# Tuning a minibinder against a PX domain-containing protein

Target, a PX domain-containing protein from Boreoeutheria: MSDTAVADTRRLNSKPQDLTDAYGPPSNFLEIDIFNPQTVGVGRARFTTYEVRMRTNLPIFKLKESCVRRRYSDFEWLKNELERDSKIVVPPLPGKALKRQLPFRGDEGIFEESFIEERRQGLEQFINKIAGHPLAQNERCLHMFLQEEAIDRNYVPGKS

Starting minibinder, 86 residues: SRLRRRFRRVMEELFDAPPLAKSFESERDKREIIERLYAYMREHPRRFLDWMEQFFEQNGGFPPRFKRRMLRRARRLVREVRAEQQ

Backbone model:
Amino acid sequence: MSDTAVADTRRLNSKPQDLTDAYGPPSNFLEIDIFNPQTVGVGRARFTTYEVRMRTNLPIFKLKESCVRRRYSDFEWLKNELERDSKIVVPPLPGKALKRQLPFRGDEGIFEESFIEERRQGLEQFINKIAGHPLAQNERCLHMFLQEEAIDRNYVPGKS
Amino acid sequence: SRLRRRFRRVMEELFDAPPLAKSFESERDKREIIERLYAYMREHPRRFLDWMEQFFEQNGGFPPRFKRRMLRRARRLVREVRAEQQ
Repeated sequence: MSDTAVADTRRLNSKPQDLTDAYGPPSNFLEIDIFNPQTVGVGRARFTTYEVRMRTNLPIFKLKESCVRRRYSDFEWLKNELERDSKIVVPPLPGKALKRQLPFRGDEGIFEESFIEERRQGLEQFINKIAGHPLAQNERCLHMFLQEEAIDRNYVPGKS
Repeated sequence: SRLRRRFRRVMEELFDAPPLAKSFESERDKREIIERLYAYMREHPRRFLDWMEQFFEQNGGFPPRFKRRMLRRARRLVREVRAEQQ
């Protein structure tokens, strides 16, 4: 059941409103923030997770707000699943940074704070672009990625 | 050498696998990194195995059978290096 229909009906006869009154015309939105990076584990068993928060008024999403933790390989999974449909042009992910992972490096590699922040920004751009794609919004993988605590990689692919 | 060629084939298969494909700027860059990894394996064979295991943990998307096969091949190469050094 959509709130937009009620807002439109009630506003049709309101004479005192201006174009920017407090009520304003309803509009669809979908906002996804990626933040709060945390490196889990120690030494060579480390990996970084990010908090992924969605806020939306789109009725296709079960939740109007969700917050899950994801790692880079979860985004890779999502990209690969969406690419099964040739009509969906999936944007690029930030690079894997393979050279940062080599054993003879003298720095923290992919755990450098500047790299973690750079990756965060790229992941945020990726997910906002693809989550706004009409065909991607029909895919179960996108809904699971944004809303489910754990990703079931053995899910049955298809439209949501 | 024969060991070097086998190592190169293992690493090329790893780096050409879909999760990592196109991660290098050029084939020359990839070959240079593989040669450095070979020298690393010769000098630090146990650390090289530890690195390979953690590398798979840091990079998802590999089929489990592929990961097991690659680690098995790497262990075989390291056993040969360690036997030469004992």

The site centers on the target's stretch from Lys96 to Phe104, where hydrophobic Leu98, Leu102, Pro103 and Phe104 mix with polar Lys99 and Gln101. A second patch includes target Arg44, Ala45 and Arg71. The binder meets these surfaces with helices 2 and 3 and nearby loops.

All structures and binding effects here are computed, not measured. Each trial mutates the current lead, the best binder so far.

## Trial 1

Arginine 36 goes to glycine and asparagine 59 to histidine. In helix 2, Arg36 rests against target Phe104, while loop residue Asn59 hydrogen-bonds to target Gln101. Put simply, the pair is predicted to make this binder stick less tightly. No reliable complex emerges, but glycine may cost both packing and helix stability.

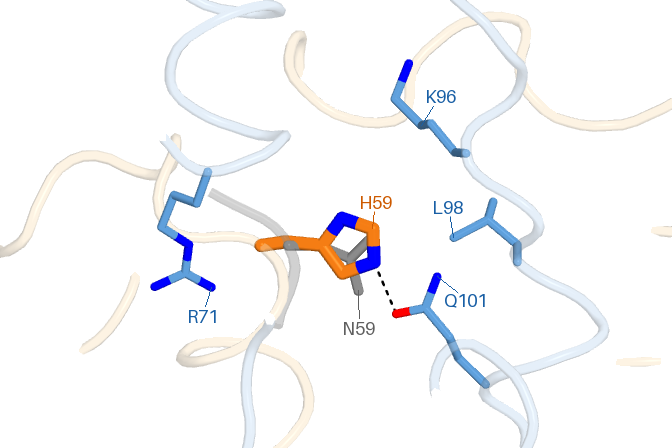
Asparagine 59 to histidine, with the old side chain gray, the new one orange, and target Arg71, Lys96, Leu98 and Gln101 blue. These views use one predicted model apiece and draw its polar contacts as dashes; the text follows the consensus of the predictions, so the two can differ.

## Trial 2

Phenylalanine 24 and leucine 37 both go to tyrosine. Loop residue Phe24 touches target Leu98, and Leu37, in helix 2, meets target Pro103 and Phe104. After these mutations, predicted affinity is much lower. The binder's placement is uncertain; a bulky, more polar ring may fit poorly where leucine sits.

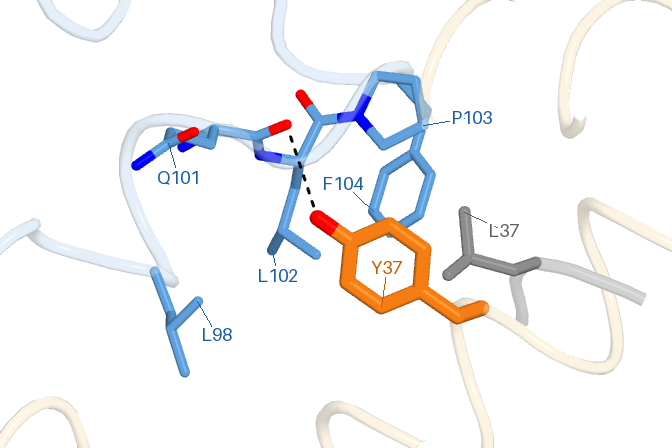
Leucine 37 to tyrosine, near target Leu102, Pro103 and Phe104.

## Trial 3

Glutamate 53 goes to tyrosine and glycine 60 to alanine. Glu53, in helix 3, has no consistent target partner, and loop residue Gly60 grazes target Ser73 and Glu76. The computed effect on binding is favorable, and this becomes the current lead.

Tyr53 lies against target Arg44, Ala60 also brushes target Lys96, and binder Trp51 gains contact with target Leu102. Aromatic rings pair well with arginine's flat, charged group, though alanine could also help by stiffening the loop.

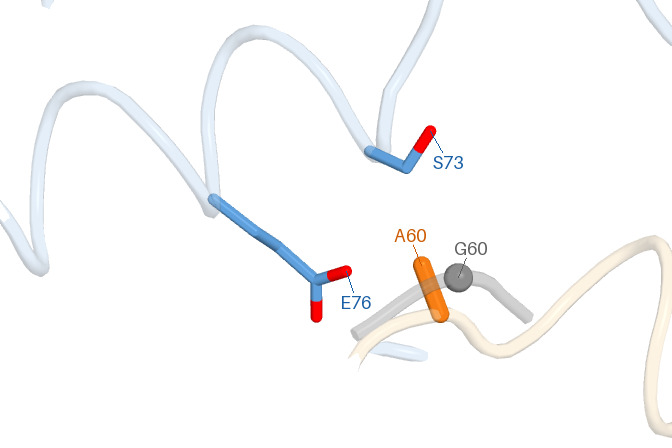
Glycine 60 to alanine, near target Ser73 and Glu76.

## Trial 4

Glutamate 25 goes to tyrosine and leucine 37 to alanine. Loop residue Glu25 skims target Lys99, while Leu37 nestles against target Leu102, Pro103 and Phe104. This binder is predicted to stick far less tightly. There is no dependable structure, but alanine is probably too short to fill leucine's space.

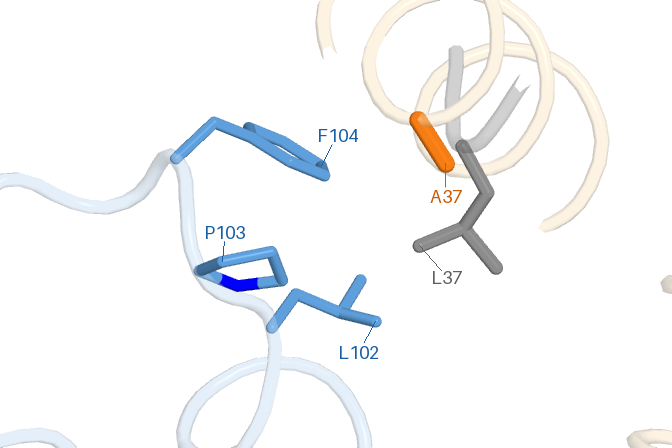
Leucine 37 to alanine, near target Leu102, Pro103 and Phe104.

## Trial 5

In helix 3, tryptophan 51 goes to phenylalanine and phenylalanine 55 to threonine. Trp51 hydrogen-bonds to the target's Gln101 backbone and touches its Leu102 and Pro103; Phe55 covers target Leu98. Afterward, modelled affinity is much lower. The complex is unresolved, though small, polar threonine would plausibly cover leucine poorly.

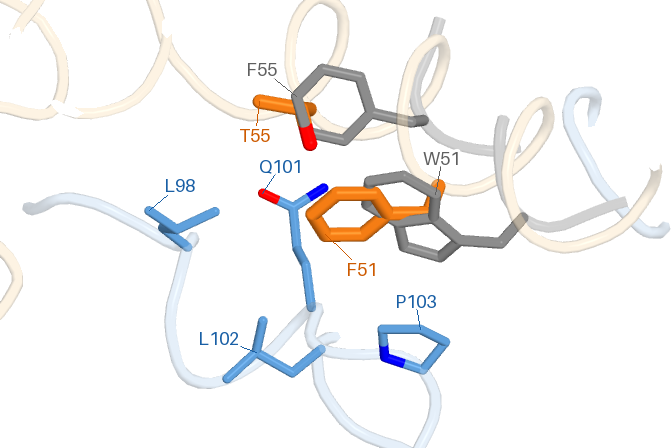
Tryptophan 51 to phenylalanine and phenylalanine 55 to threonine, near target Leu98, Gln101 and Pro103.

## Trial 6

Phenylalanine 24 goes to isoleucine and phenylalanine 55 to tyrosine. Both phenylalanines meet target Leu98, Phe24 only lightly. The predicted effect on binding is detrimental. The replacements make the same contacts, which leaves the loss unexplained.

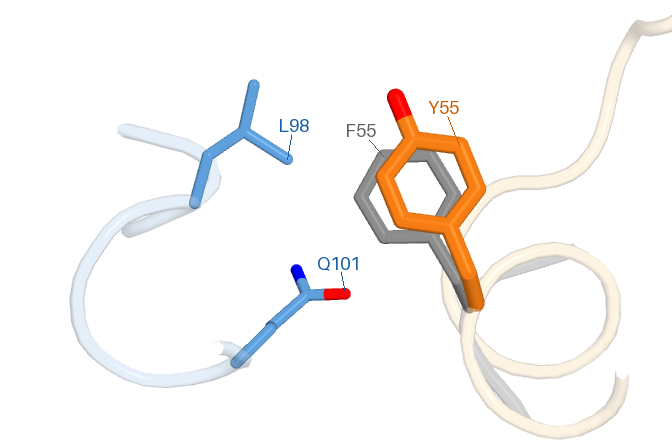
Phenylalanine 55 to tyrosine, near target Leu98 and Gln101.

## Trial 7

In helix 3, aspartate 50 goes to valine and glutamine 54 to histidine. Asp50 forms a salt bridge with target Arg44, and Gln54 leans on that same arginine. Put simply, the binder is expected to hold far less tightly. Its position is uncertain, but losing the charge pair is a plausible contributor.

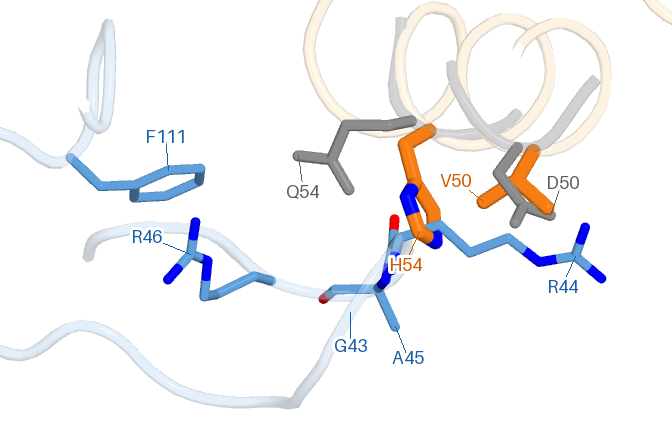
Aspartate 50 to valine and glutamine 54 to histidine, overlaid on the earlier design's pose near target Arg44, Arg46 and Phe111.

## Trial 8

Phenylalanine 24 goes to valine and tyrosine 40 to lysine. Phe24 grazes target Leu98, and Tyr40, in helix 2, lies against target Pro103 and Phe104. After these mutations, computed affinity is much lower. Both positions keep their partners, and binder Phe55 adds target Gln101, so contacts alone give no explanation. Flexible, charged lysine may match the target's two rings less well than tyrosine does.

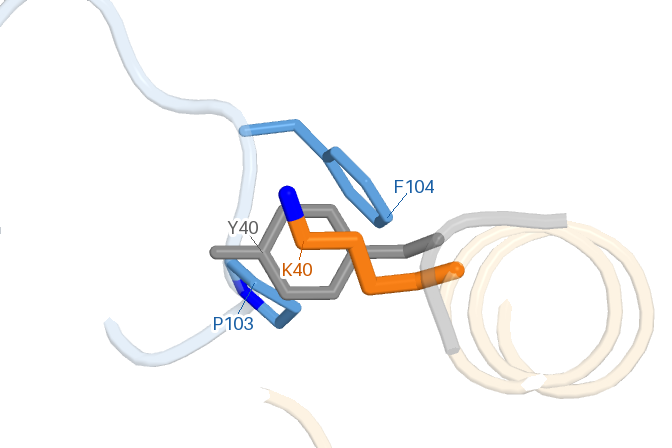
Tyrosine 40 to lysine, near target Pro103 and Phe104.

## Trial 9

Phenylalanine 55 goes to methionine and glutamine 58 to tyrosine. Phe55 covers target Leu98; Gln58, in helix 3, hydrogen-bonds to the target's Arg46 backbone and touches its Ile110. The modelled effect on binding is strongly detrimental.

Met55 reaches target Leu98 and Gln101, while Tyr58 keeps the Ile110 contact without the hydrogen bond. Binder Phe15 replaces Leu20 against target Leu98, and binder Ile33 leaves target Lys99. The missing bond and shifted packing may both matter.

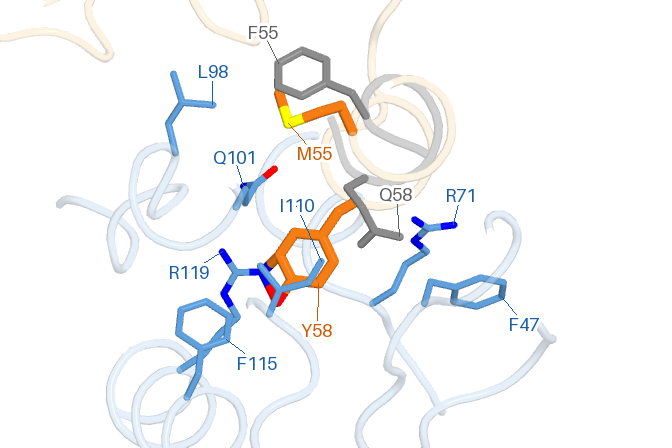
Phenylalanine 55 to methionine and glutamine 58 to tyrosine, near target Phe47, Leu98 and Ile110.

## Trial 10

Glutamate 57 goes to aspartate and asparagine 59 to histidine. Glu57, in helix 3, holds target Arg71 by a salt bridge and a backbone hydrogen bond; Asn59 bonds to target Gln101. This binder is predicted to stick much less tightly.

Asp57 keeps only the backbone bond, suggesting that it is too short for the salt bridge. His59 retains its hydrogen bond and presses against target Lys96 and Gln101, and binder Phe15 again replaces Leu20 at target Leu98, so altered packing could contribute too.

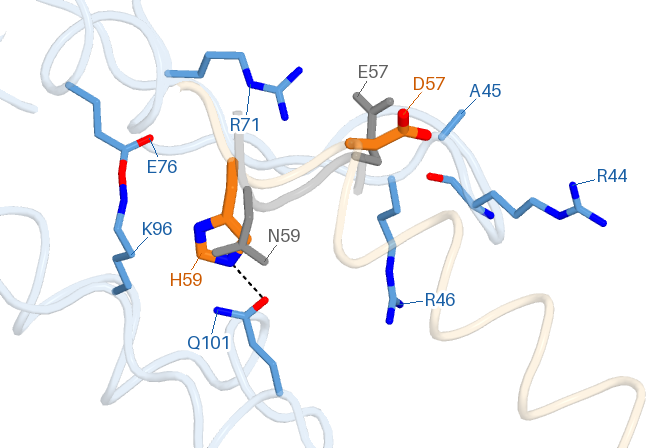
Glutamate 57 to aspartate and asparagine 59 to histidine, near target Arg71, Lys96 and Gln101.

## Trial 11

Phenylalanine 55 goes to leucine and asparagine 59 to tyrosine. The original residues engage target Leu98 and Gln101, respectively. After these mutations, expected affinity is far lower. No trustworthy pose results; reduced hydrophobic cover or crowding by tyrosine could be responsible.

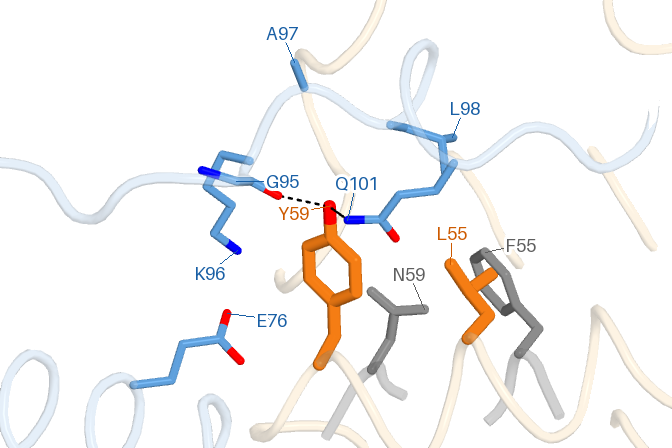
Phenylalanine 55 to leucine and asparagine 59 to tyrosine, near target Lys96, Leu98 and Gln101.

## Trial 12

Leucine 20 goes to tyrosine and asparagine 59 to serine. Loop residue Leu20 touches target Lys96 and Leu98, and Asn59 bonds to target Gln101. The predicted effect on binding is strongly detrimental. The new contacts cannot be assigned, but serine may fall short of Gln101, or tyrosine may crowd its neighbors.

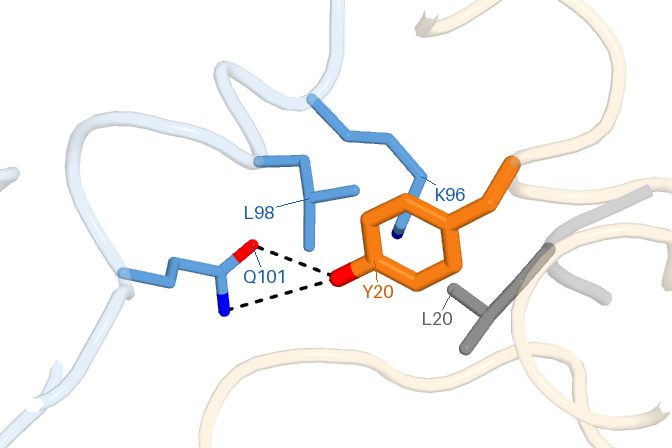
Leucine 20 to tyrosine, near target Lys96, Leu98 and Gln101.

## Trial 13

Isoleucine 33 goes to valine and tryptophan 51 to methionine. Ile33, in helix 2, meets target Lys99 and Leu102, while Trp51 spans target Gln101 to Pro103. Put simply, the modelled binder sticks far less tightly. Its placement is unclear, though shrinking both side chains and removing a ring may leave gaps around target Leu102.

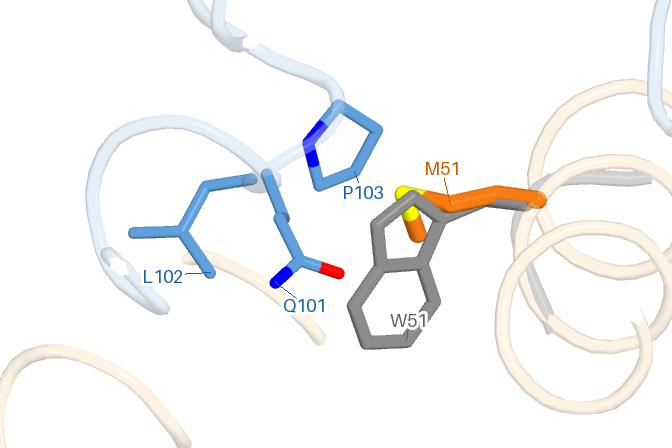
Tryptophan 51 to methionine, overlaid on the earlier design's pose near target Gln101, Leu102 and Pro103.

## Trial 14

Aspartate 29 goes to glutamate and tryptophan 51 to phenylalanine. Asp29, in helix 2, forms a salt bridge with target Lys99; Trp51 bonds to the target's Gln101 backbone and touches its Leu102 and Pro103. After these mutations, predicted affinity is higher, and both join the current lead.

Glu29 keeps the salt bridge, and Phe51 contacts all three of tryptophan's partners without the hydrogen bond. Binder Asp50 adds packing against target Arg44, while binder Leu20 loses target Lys96 and Leu98, and binder Ile33 loses target Lys99. Either mutation could supply the gain. A plain aromatic ring seems sufficient at position 51, casting suspicion on Thr55 in trial 5.

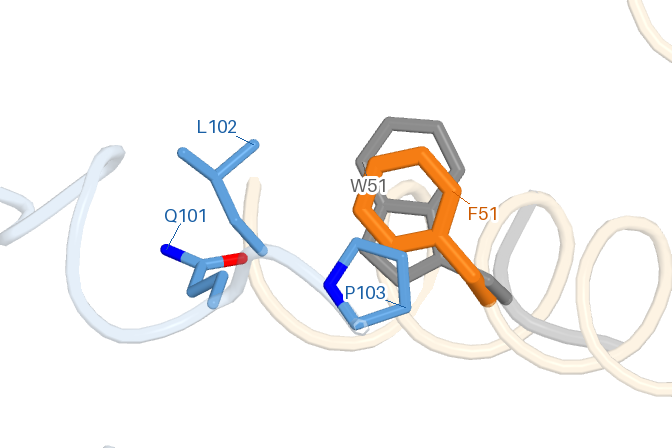
Tryptophan 51 to phenylalanine, near target Gln101, Leu102 and Pro103.

## Trial 15

Serine 23 goes to glutamate and glutamine 58 to asparagine. Loop residue Ser23 touches target Leu98; Gln58 engages the target's Arg46 backbone and Ile110. The computed effect on binding is favorable, and both mutations are carried forward.

Glu23 adds contact with target Lys96, whose charge it complements. Asn58 keeps glutamine's interactions and, along with binder Glu57, now meets target Phe47, although binder Gln54 loses a hydrogen bond to the target's Arg46 backbone. The shorter amide may let helix 3 settle closer.

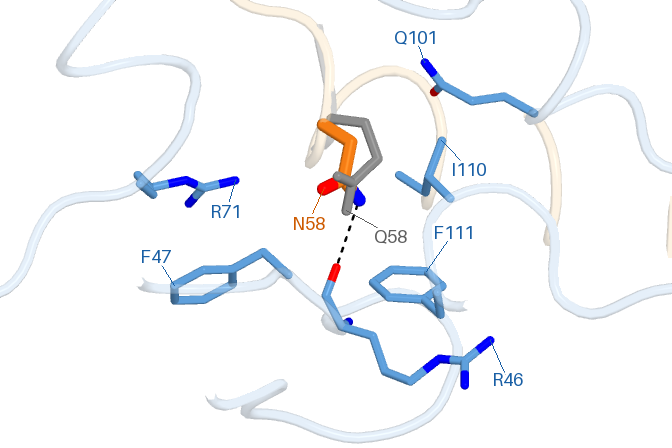
Glutamine 58 to asparagine, near target Arg46, Phe47 and Ile110.

## Trial 16

Glutamate 43 goes to arginine and glutamine 54 to glycine. Glu43, in helix 2, has no lasting target contact, while Gln54 rests on target Arg44 and Phe111. This binder is predicted to stick about as before, so the current lead stays. Arg43 finds no steady partner and Gly54 only grazes target Arg44, suggesting that glutamine's packing adds little.

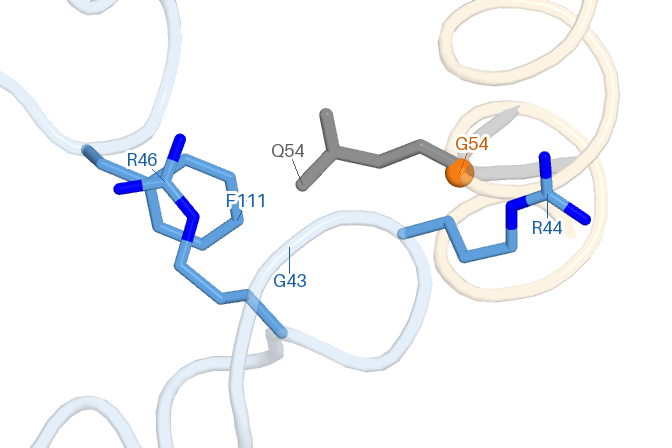
Glutamine 54 to glycine, near target Arg44 and Phe111.

## Trial 17

Aspartate 50 goes to alanine and glutamine 54 to glycine. Both original residues touch target Arg44, Asp50 with a salt bridge, and Gln54 also meets target Phe111. Afterward, predicted affinity is lower. Both replacements merely brush Arg44. Because Gly54 is tolerated in trial 16, the lost salt bridge is the likelier cause.

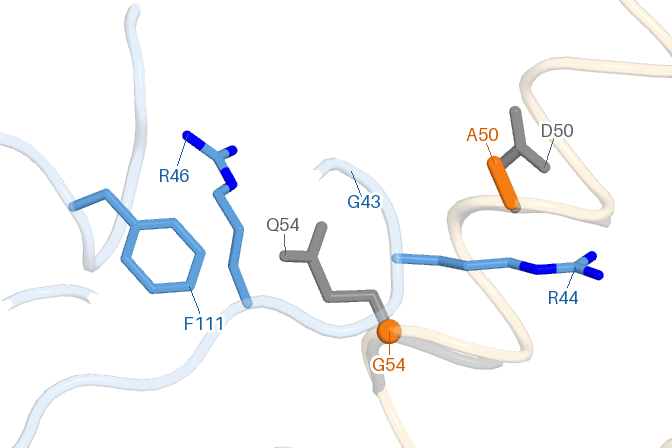
Aspartate 50 to alanine and glutamine 54 to glycine, near target Arg44 and Phe111.

## What this target wants

The best design is the lead from trial 15, predicted to bind far better than the start. It carries Glu23, Glu29, Phe51, Tyr53, Asn58 and Ala60.

Final sequence: SRLRRRFRRVMEELFDAPPLAKEFESEREKREIIERLYAYMREHPRRFLDFMYQFFENNAGFPPRFKRRMLRRARRLVREVRAEQQ

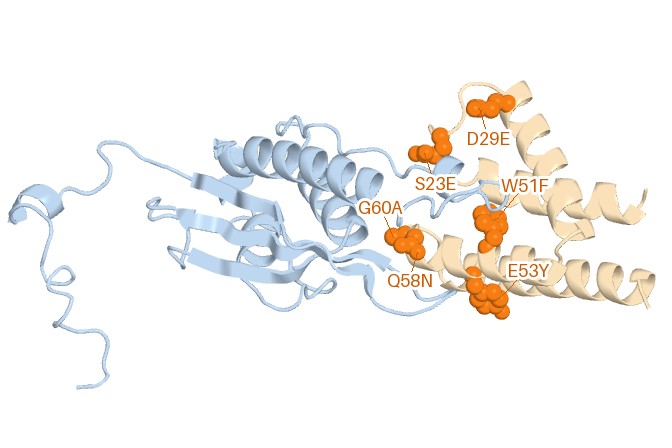
The final complex, with the target pale blue, the binder pale orange and side chains changed from the start as orange spheres.

The predictions favor a hydrophobic center: aliphatic binder Ile33 and Leu37 and aromatic Tyr40 and Phe51 over target Leu102 to Phe104, with binder Phe24 and Phe55 on target Leu98.

Around it, they favor acidic binder residues facing basic target ones: Glu23 at Lys96, Glu29 at Lys99, Asp50 at Arg44 and Glu57 at Arg71. Binder Tyr53 adds a ring against target Arg44, while the compact amides of binder Asn58 and Asn59 hydrogen-bond to the target's Arg46 backbone and Gln101, respectively.

They disfavor resizing binder Leu37, putting lysine at position 40, replacing Phe55 or Asn59, placing a bulky ring at 58, and breaking the salt bridges at 50 or 57. Since every trial pairs two mutations, these single-position preferences remain inferences.